# Mutating a minibinder against a HEPN domain-containing protein

The target is a HEPN domain-containing protein from Archangiaceae.

Target sequence: MTARVGTREPMSEVGASNEGGGRGRAMERKAWENLAAARVFLDVEEPCPNAAASRAYYAAYHACWHAMNEAGIPTPEVRSGVYYFLHDPLPQDALEAGVLDRQASEVLDWLVDLRVAADYVVDDLTVELVKEALEMATSFVRRLLGEEPTW

Starting binder sequence: SKEIELMRKLIKQLRKNFEELAFKTQKALEENKDDEEKRKEILKSYGEEQQKISEQYSKDLKEGLEELAKQ

This is the structural model for those sequences.
């Protein structure tokens, strides 16, 4: 039997199992990895703001799903098609579930807007716009993953 | 900054416009799942309309930035 050391869970309250907890911790790790990647894309000699915007979105995405899973809401089956890539229901679903308040839901929805622009439009996003978005994504992730309540 | 506010507004409208087009396209594809020739026409129209939306965004961004630069 191995005690599982979760990133923010007390050892005595974790079931020490790979079963139900593995997905939640993987999403938490992916959230931080994407956030770090976004910073790198902005810090390189020739910044890549479109890539950074995409990574900032996915950091928030995974943090939000971690919080949804912690609330007992499973990740749904993958939806496909042009509409569902653009119409991301997570911000509204998380708001309705009580996982996000209105401000956090609006942050996530804005990050979706930004990802769409980054992926679909020829004009590059500016570094300044994406730095602001990265700050918003960082605060969003920290609030949900419990590293610091810094709203 | 005024530039960031302009970009936020235009980006939100861009996604809304793409989303509306994609919704109609997805419905049309589902309604014609057995008609290969019609599906090709639907996808061609989707691509043409998506390009028009992108071009309008680029135009609005350019005009908006030029207006801010006069100030």
């Amino acid at each position: 039997m191995t005690a599982r050391v979760g990133t923010r869970e007390p050892m005595s309250e974790v079931g020490a199992s790979n079963e139900g907890g593995g997905r939640g911790r993987a999403m938490e790790r992916k959230a931080w990895e994407n956030l770090a990647a976004a910073r790198v894309f902005l810090d390189v000699e020739e910044p890549c703001p479109n890539a950074a915007a995409s990574r900032a979105y996915y950091a928030a995405y995974h943090a939000c799903w971690h919080a949804m899973n912690e609330a007992g809401i499973p990740t749904p089956e993958v939806r496909s098609g042009v509409y569902y890539f653009l119409h991301d229901p997570l911000p509204q679903d998380a708001l309705e579930a009580g996982v996000l308040d209105r401000q956090a839901s609006e942050v996530l929805d804005w990050l979706v807007d930004l990802r769409v622009a980054a992926d679909y439009v020829v004009d590059d996003l500016t570094v300044e716009l994406v730095k602001e978005a990265l700050e918003m994504a960082t605060s969003f992730v920290r609030r949900l993953l419990g590293e610091e309540p810094t709203w | 900054s005024k530039e960031i506010e302009l970009m936020r507004k235009l980006i939100k409208q861009l996604r809304k416009n793409f989303e509306e087009l994609a919704f109609k396209t997805q419905k049309a594809l589902e309604e014609n799942k057995d008609d290969e020739e019609k599906r090709k026409e639907i996808l061609k129209s989707y691509g043409e309309e998506q390009q028009k939306i992108s071009e309008q965004y680029s135009k609005d961004l350019k005009e908006g930035l030029e207006e801010l630069a006069k100030q």

Every structure and every effect on binding described here comes from computation, not from experiment.

## Glu20Lys

What does reversing a charge on the binder's first helix do?

Prediction: Binding is essentially unchanged. Neither glutamate nor lysine keeps steady contact with the target, which probably explains the indifference. The parent sequence, the best design so far, stays.

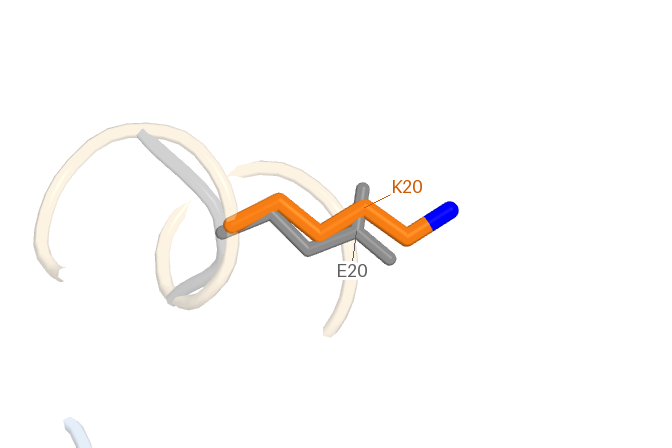
Glu20Lys has no target residue near enough to draw; close-ups show old side chains in gray, new ones in orange and target residues in blue. Here and below, any dashes link polar atoms that lie close in one sampled model; the text counts only contacts that most of the models share.

## Ile4Met + Gln50Tyr + Ser58Gly

What happens when both helices change at once?

Prediction: This mutant is a far poorer predicted binder, with no reliable bound structure, and is dropped. In the parent sequence, Ile4 only grazes target Glu128, Leu129 and Glu132, and Gln50 grazes target Tyr120. Glycine removes Ser58's hydrogen bond to target Asp123 and may loosen the second helix, but no single mutation can be blamed.

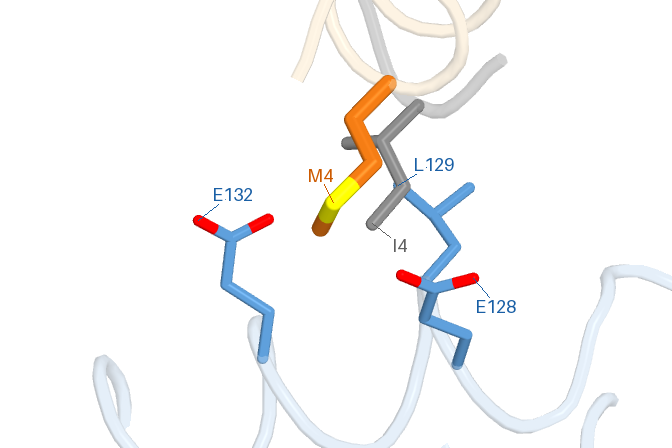
Ile4Met beside target Glu128, Leu129 and Glu132.

## Glu19Lys

How does a charge reversal fare beside target His87?

Prediction: Affinity holds about level, and the parent sequence stays. Glu19 hydrogen-bonds to His87 and lies against target Tyr83. Lysine gives up both interactions but rests on target Leu86 and His87, suggesting that this hydrogen bond is dispensable.

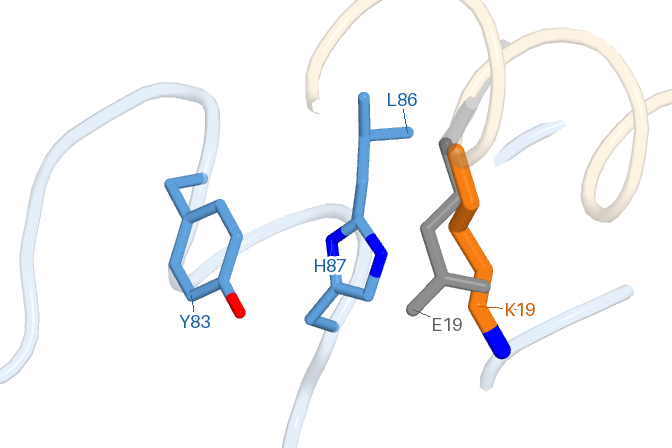
Glu19Lys with target Tyr83, Leu86 and His87.

## Glu19Gln + Gln26Met + Leu61Trp

What comes of one neutral amide and two new hydrophobic side chains?

Prediction: Binding hardly shifts, so none is kept. Gln19 hydrogen-bonds to the backbone of target Leu86 instead of to His87. Met26 touches target Tyr83 but loses glutamine's backbone hydrogen bonds, while Trp61 newly reaches target Thr126. Gains and losses may cancel.

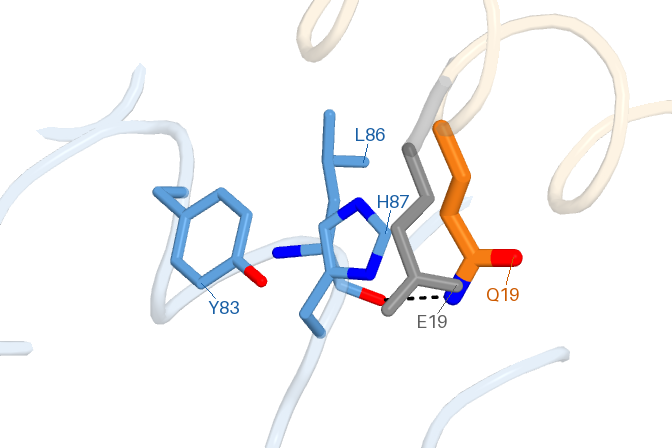
Glu19Gln with target Tyr83, Leu86 and His87.

## Arg15Thr + Glu19Pro + Ala22Lys

How does the middle of the first helix respond to three mutations?

Prediction: Affinity falls sharply, no dependable complex emerges, and the mutant is discarded. Threonine cannot reproduce Arg15's salt bridges to target Asp109 and Asp113. Proline may also distort the helix, and lysine may crowd target Val82 and Tyr83, where Ala22 sits. Any of these could contribute.

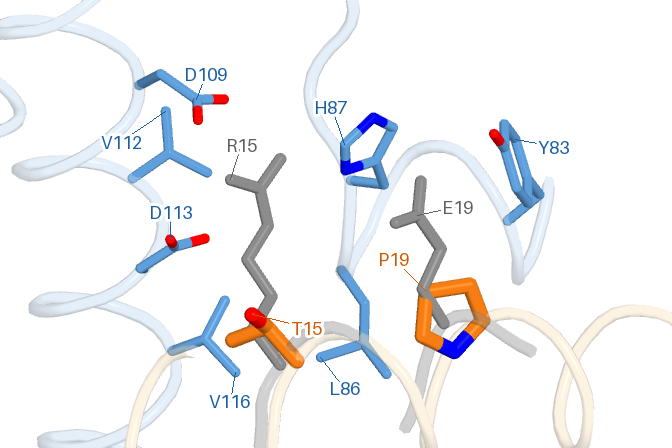
Arg15Thr and Glu19Pro with target residues including His87, Asp109 and Asp113.

## Tyr46Asp

What if an aromatic ring on the second helix becomes a small acid?

Prediction: Binding stays much the same. Tyr46 leans on target Val82, whereas aspartate makes no lasting contact, so the ring seems to contribute little. The parent sequence is retained.

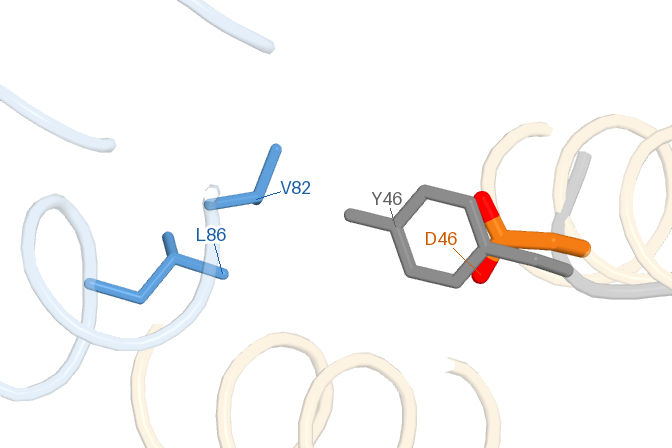
Tyr46Asp near target Val82 and Leu86.

## Ile4Tyr + Arg15Tyr + Tyr46Trp

What do three new aromatic side chains bring?

Prediction: Binding is much weaker, with no trustworthy placement on the target, and the mutant is set aside. Ile4 is peripheral and position 46 has just tolerated aspartate, so suspicion falls on Arg15: tyrosine has no positive charge for target Asp109 and Asp113. The added bulk elsewhere cannot be ruled out.

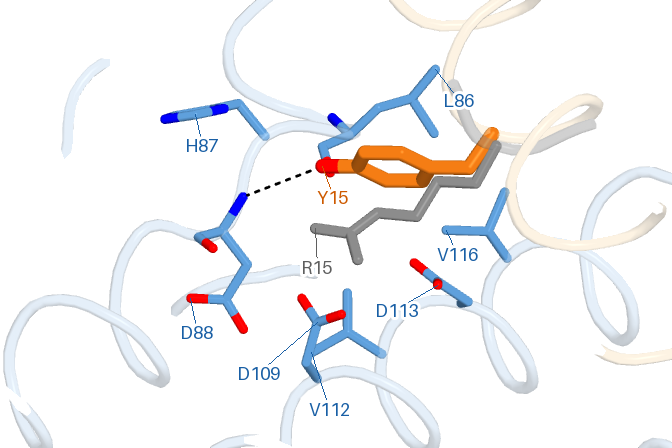
Arg15Tyr with target residues including Asp109, Val112, Asp113 and Val116.

## Glu19Asp

Does shortening an acid by one carbon matter?

Prediction: Affinity rises, and Asp19 enters the parent sequence. It keeps the hydrogen bond to target His87 but leaves Tyr83, while binder Thr25 settles against target Val82. A shorter side chain may seat the helix better, although binder Arg15 and Phe18 lose contacts with target Leu86, so the explanation is uncertain.

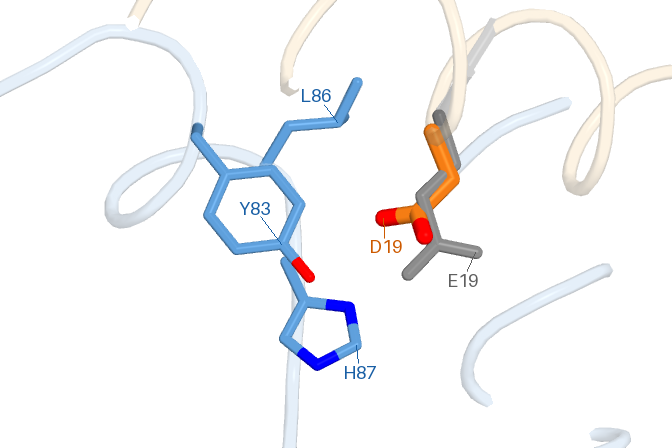
Glu19Asp with target Tyr83, Leu86 and His87.

## Arg8Ile + Leu14Lys + Asp19Met

What follows when charged and hydrophobic positions trade character?

Prediction: The mutant is a much poorer predicted binder and cannot be placed reliably, so it is dropped. Isoleucine forfeits Arg8's salt bridge to target Glu132, and methionine cannot match Asp19's hydrogen bond to target His87. Lysine brings charge to where Leu14 covers target Ala117 and Val121, a plausible but unseparated cause.

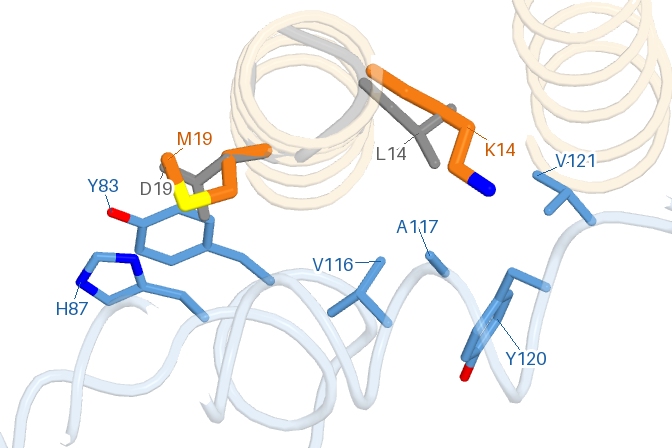
Asp19Met and Leu14Lys, laid onto the earlier design's pose, with target residues including His87, Ala117 and Val121.

## Met7Glu

What does an acid do in place of methionine near the binder's N-terminus?

Prediction: Binding is stronger, and Glu7 is carried forward. Met7 lies against target Leu125, Thr126 and Leu129. Glutamate keeps the Leu129 contact and hydrogen-bonds to both the backbone and side chain of Thr126. It probably satisfies polar groups on this loop that methionine merely covers.

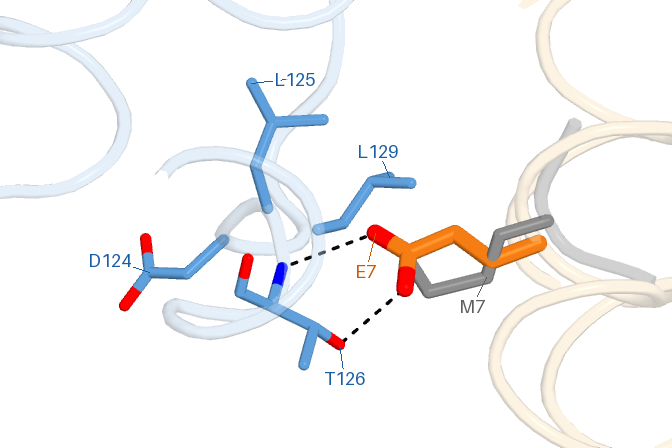
Met7Glu with target Asp124, Leu125, Thr126 and Leu129.

## Ser54Ala

What is a hydroxyl on the second helix worth?

Prediction: Affinity scarcely moves, and the mutation is not adopted. Ser54 hydrogen-bonds to the backbone of target Tyr120, whereas alanine only brushes Tyr120 and Val121. Either the bond matters little or alanine's preference for helices compensates.

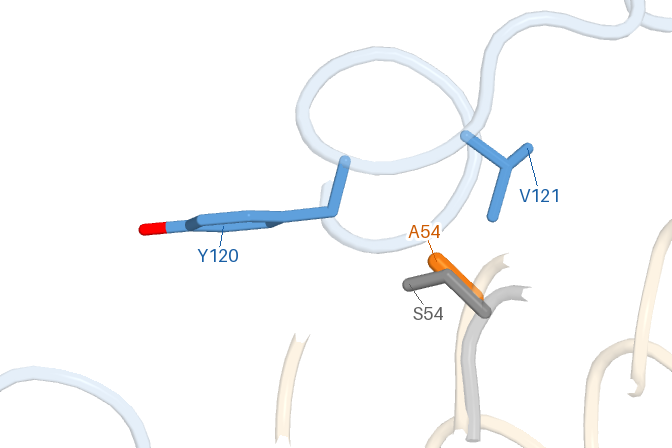
Ser54Ala beside target Tyr120 and Val121.

## Ile11Thr + Phe23Trp + Leu29Met

How does reshaping three hydrophobic positions play out?

Prediction: The combination is predicted to diminish binding and is not kept. Ile11 nestles against target Trp110, Asp113 and Ala117; the smaller, polar threonine touches Asp113 and Leu114 instead. Trp23 preserves the contact with target Tyr83, and Met29 loses only a faint touch on target Val82. Position 11 is the likeliest cause, though binder Arg8 also loses its salt bridge.

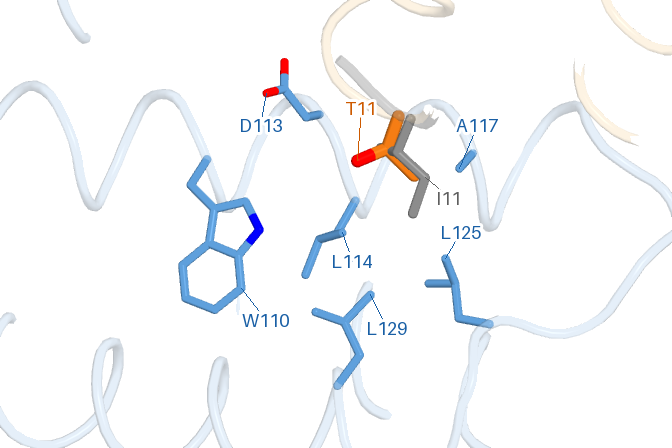
Ile11Thr with target residues including Trp110, Asp113, Leu114 and Ala117.

## Leu14Arg

What happens when position 14 alone becomes charged?

Prediction: Affinity falls steeply, leaving no credible bound structure, so Leu14 stays. Leucine fits against the nonpolar target Ala117 and Val121, where a long, charged arginine is probably costly to bury. The earlier mutant containing Leu14Lys fits this reading.

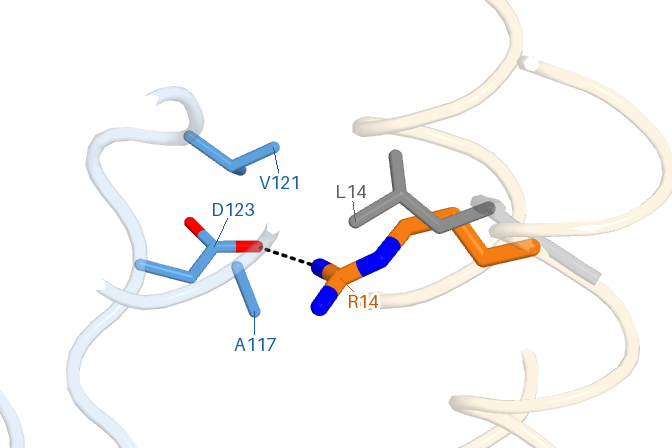
Leu14Arg with target Ala117, Val121 and Asp123.

## Leu43Glu + Glu48Lys + Ser54Ala

What do three mutations along the second helix do together?

Prediction: They are predicted to boost binding, and all three join the parent sequence. The contacts do not explain why. Glu43 loses leucine's slight touch on target Val82, position 48 has no steady contact before or after, and Ala54 again gives up the hydrogen bond to target Tyr120. Since Ser54Ala alone is neutral, the gain presumably involves one or both of the other mutations.

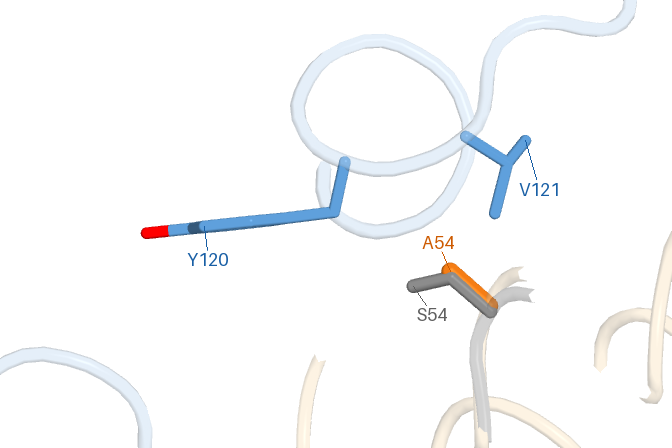
Ser54Ala, from the triple mutant, beside target Tyr120 and Val121.

## Gln26Asp

How does a short acid compare with an amide facing the target's backbone?

Prediction: Binding is comparable, and Gln26 remains. Both side chains hydrogen-bond to the backbone of target Val82 and Tyr83 and sit against Gly81, so aspartate appears to do the same job.

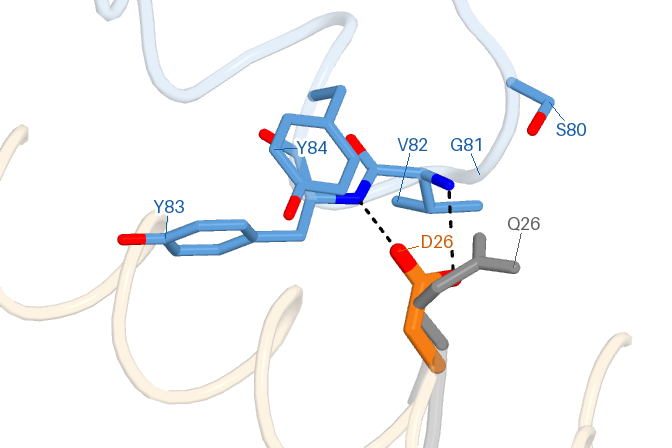
Gln26Asp beside target residues Ser80 through Tyr84.

## Ile11Tyr + Asp19Leu + Glu30Asp

What results from a larger ring, a leucine and a shorter acid?

Prediction: Binding is far weaker, the complex cannot be modelled with confidence, and the parent sequence stands. Tyrosine may overfill Ile11's space among target Trp110, Asp113 and Ala117. In this parent, Asp19 only skims the target and Glu30 has no steady contact, which points to position 11 without proving it.

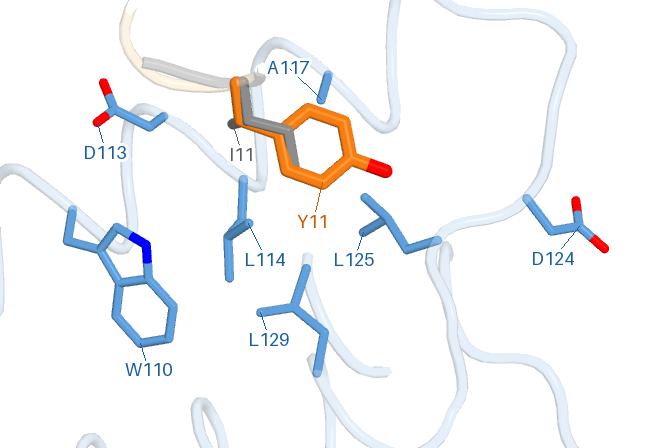
Ile11Tyr with target residues including Trp110, Asp113, Leu114 and Ala117.

## The resulting design

The best design carries Met7Glu + Glu19Asp + Leu43Glu + Glu48Lys + Ser54Ala. It is a far better predicted binder than the starting sequence, with a confidently modelled interface.

Final binder sequence: SKEIELERKLIKQLRKNFDELAFKTQKALEENKDDEEKRKEIEKSYGKEQQKIAEQYSKDLKEGLEELAKQ

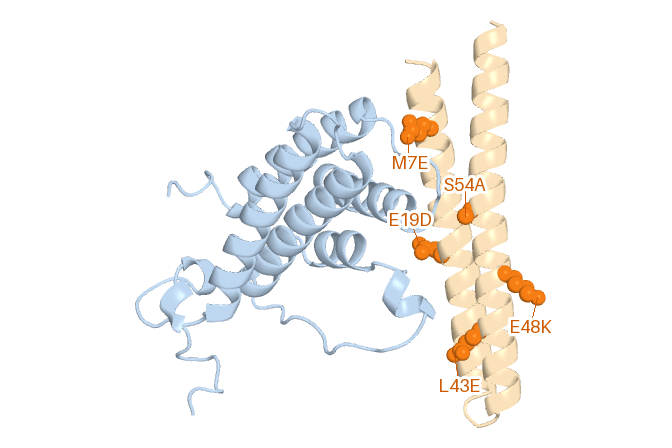
The final complex, with the target in pale blue, the binder in pale orange and the mutated side chains as orange spheres.

## What this target wants

The predictions favor an interface carried mainly by the binder's first helix. Leu14 supplies a hydrophobic side chain for target Ala117 and Val121, and Phe18 rests on target Val116 and Tyr120. A medium-sized hydrophobic residue at 11 appears to suit target Trp110 and Ala117, and Arg15 pairs with target Asp109 and Asp113, although positions 11 and 15 change only in combinations.

Toward the edges, the predictions favor polar side chains: glutamate at 7 for target Thr126, aspartate at 19 near target His87, and glutamine or aspartate at 26 for the backbone of target Val82 and Tyr83. Positions 20, 46 and 54 tolerate change.

Above all, the predictions argue against positive charge at 14. More tentatively, they discourage replacing Arg15, making position 11 polar or bulky, and putting proline or glycine within the helices.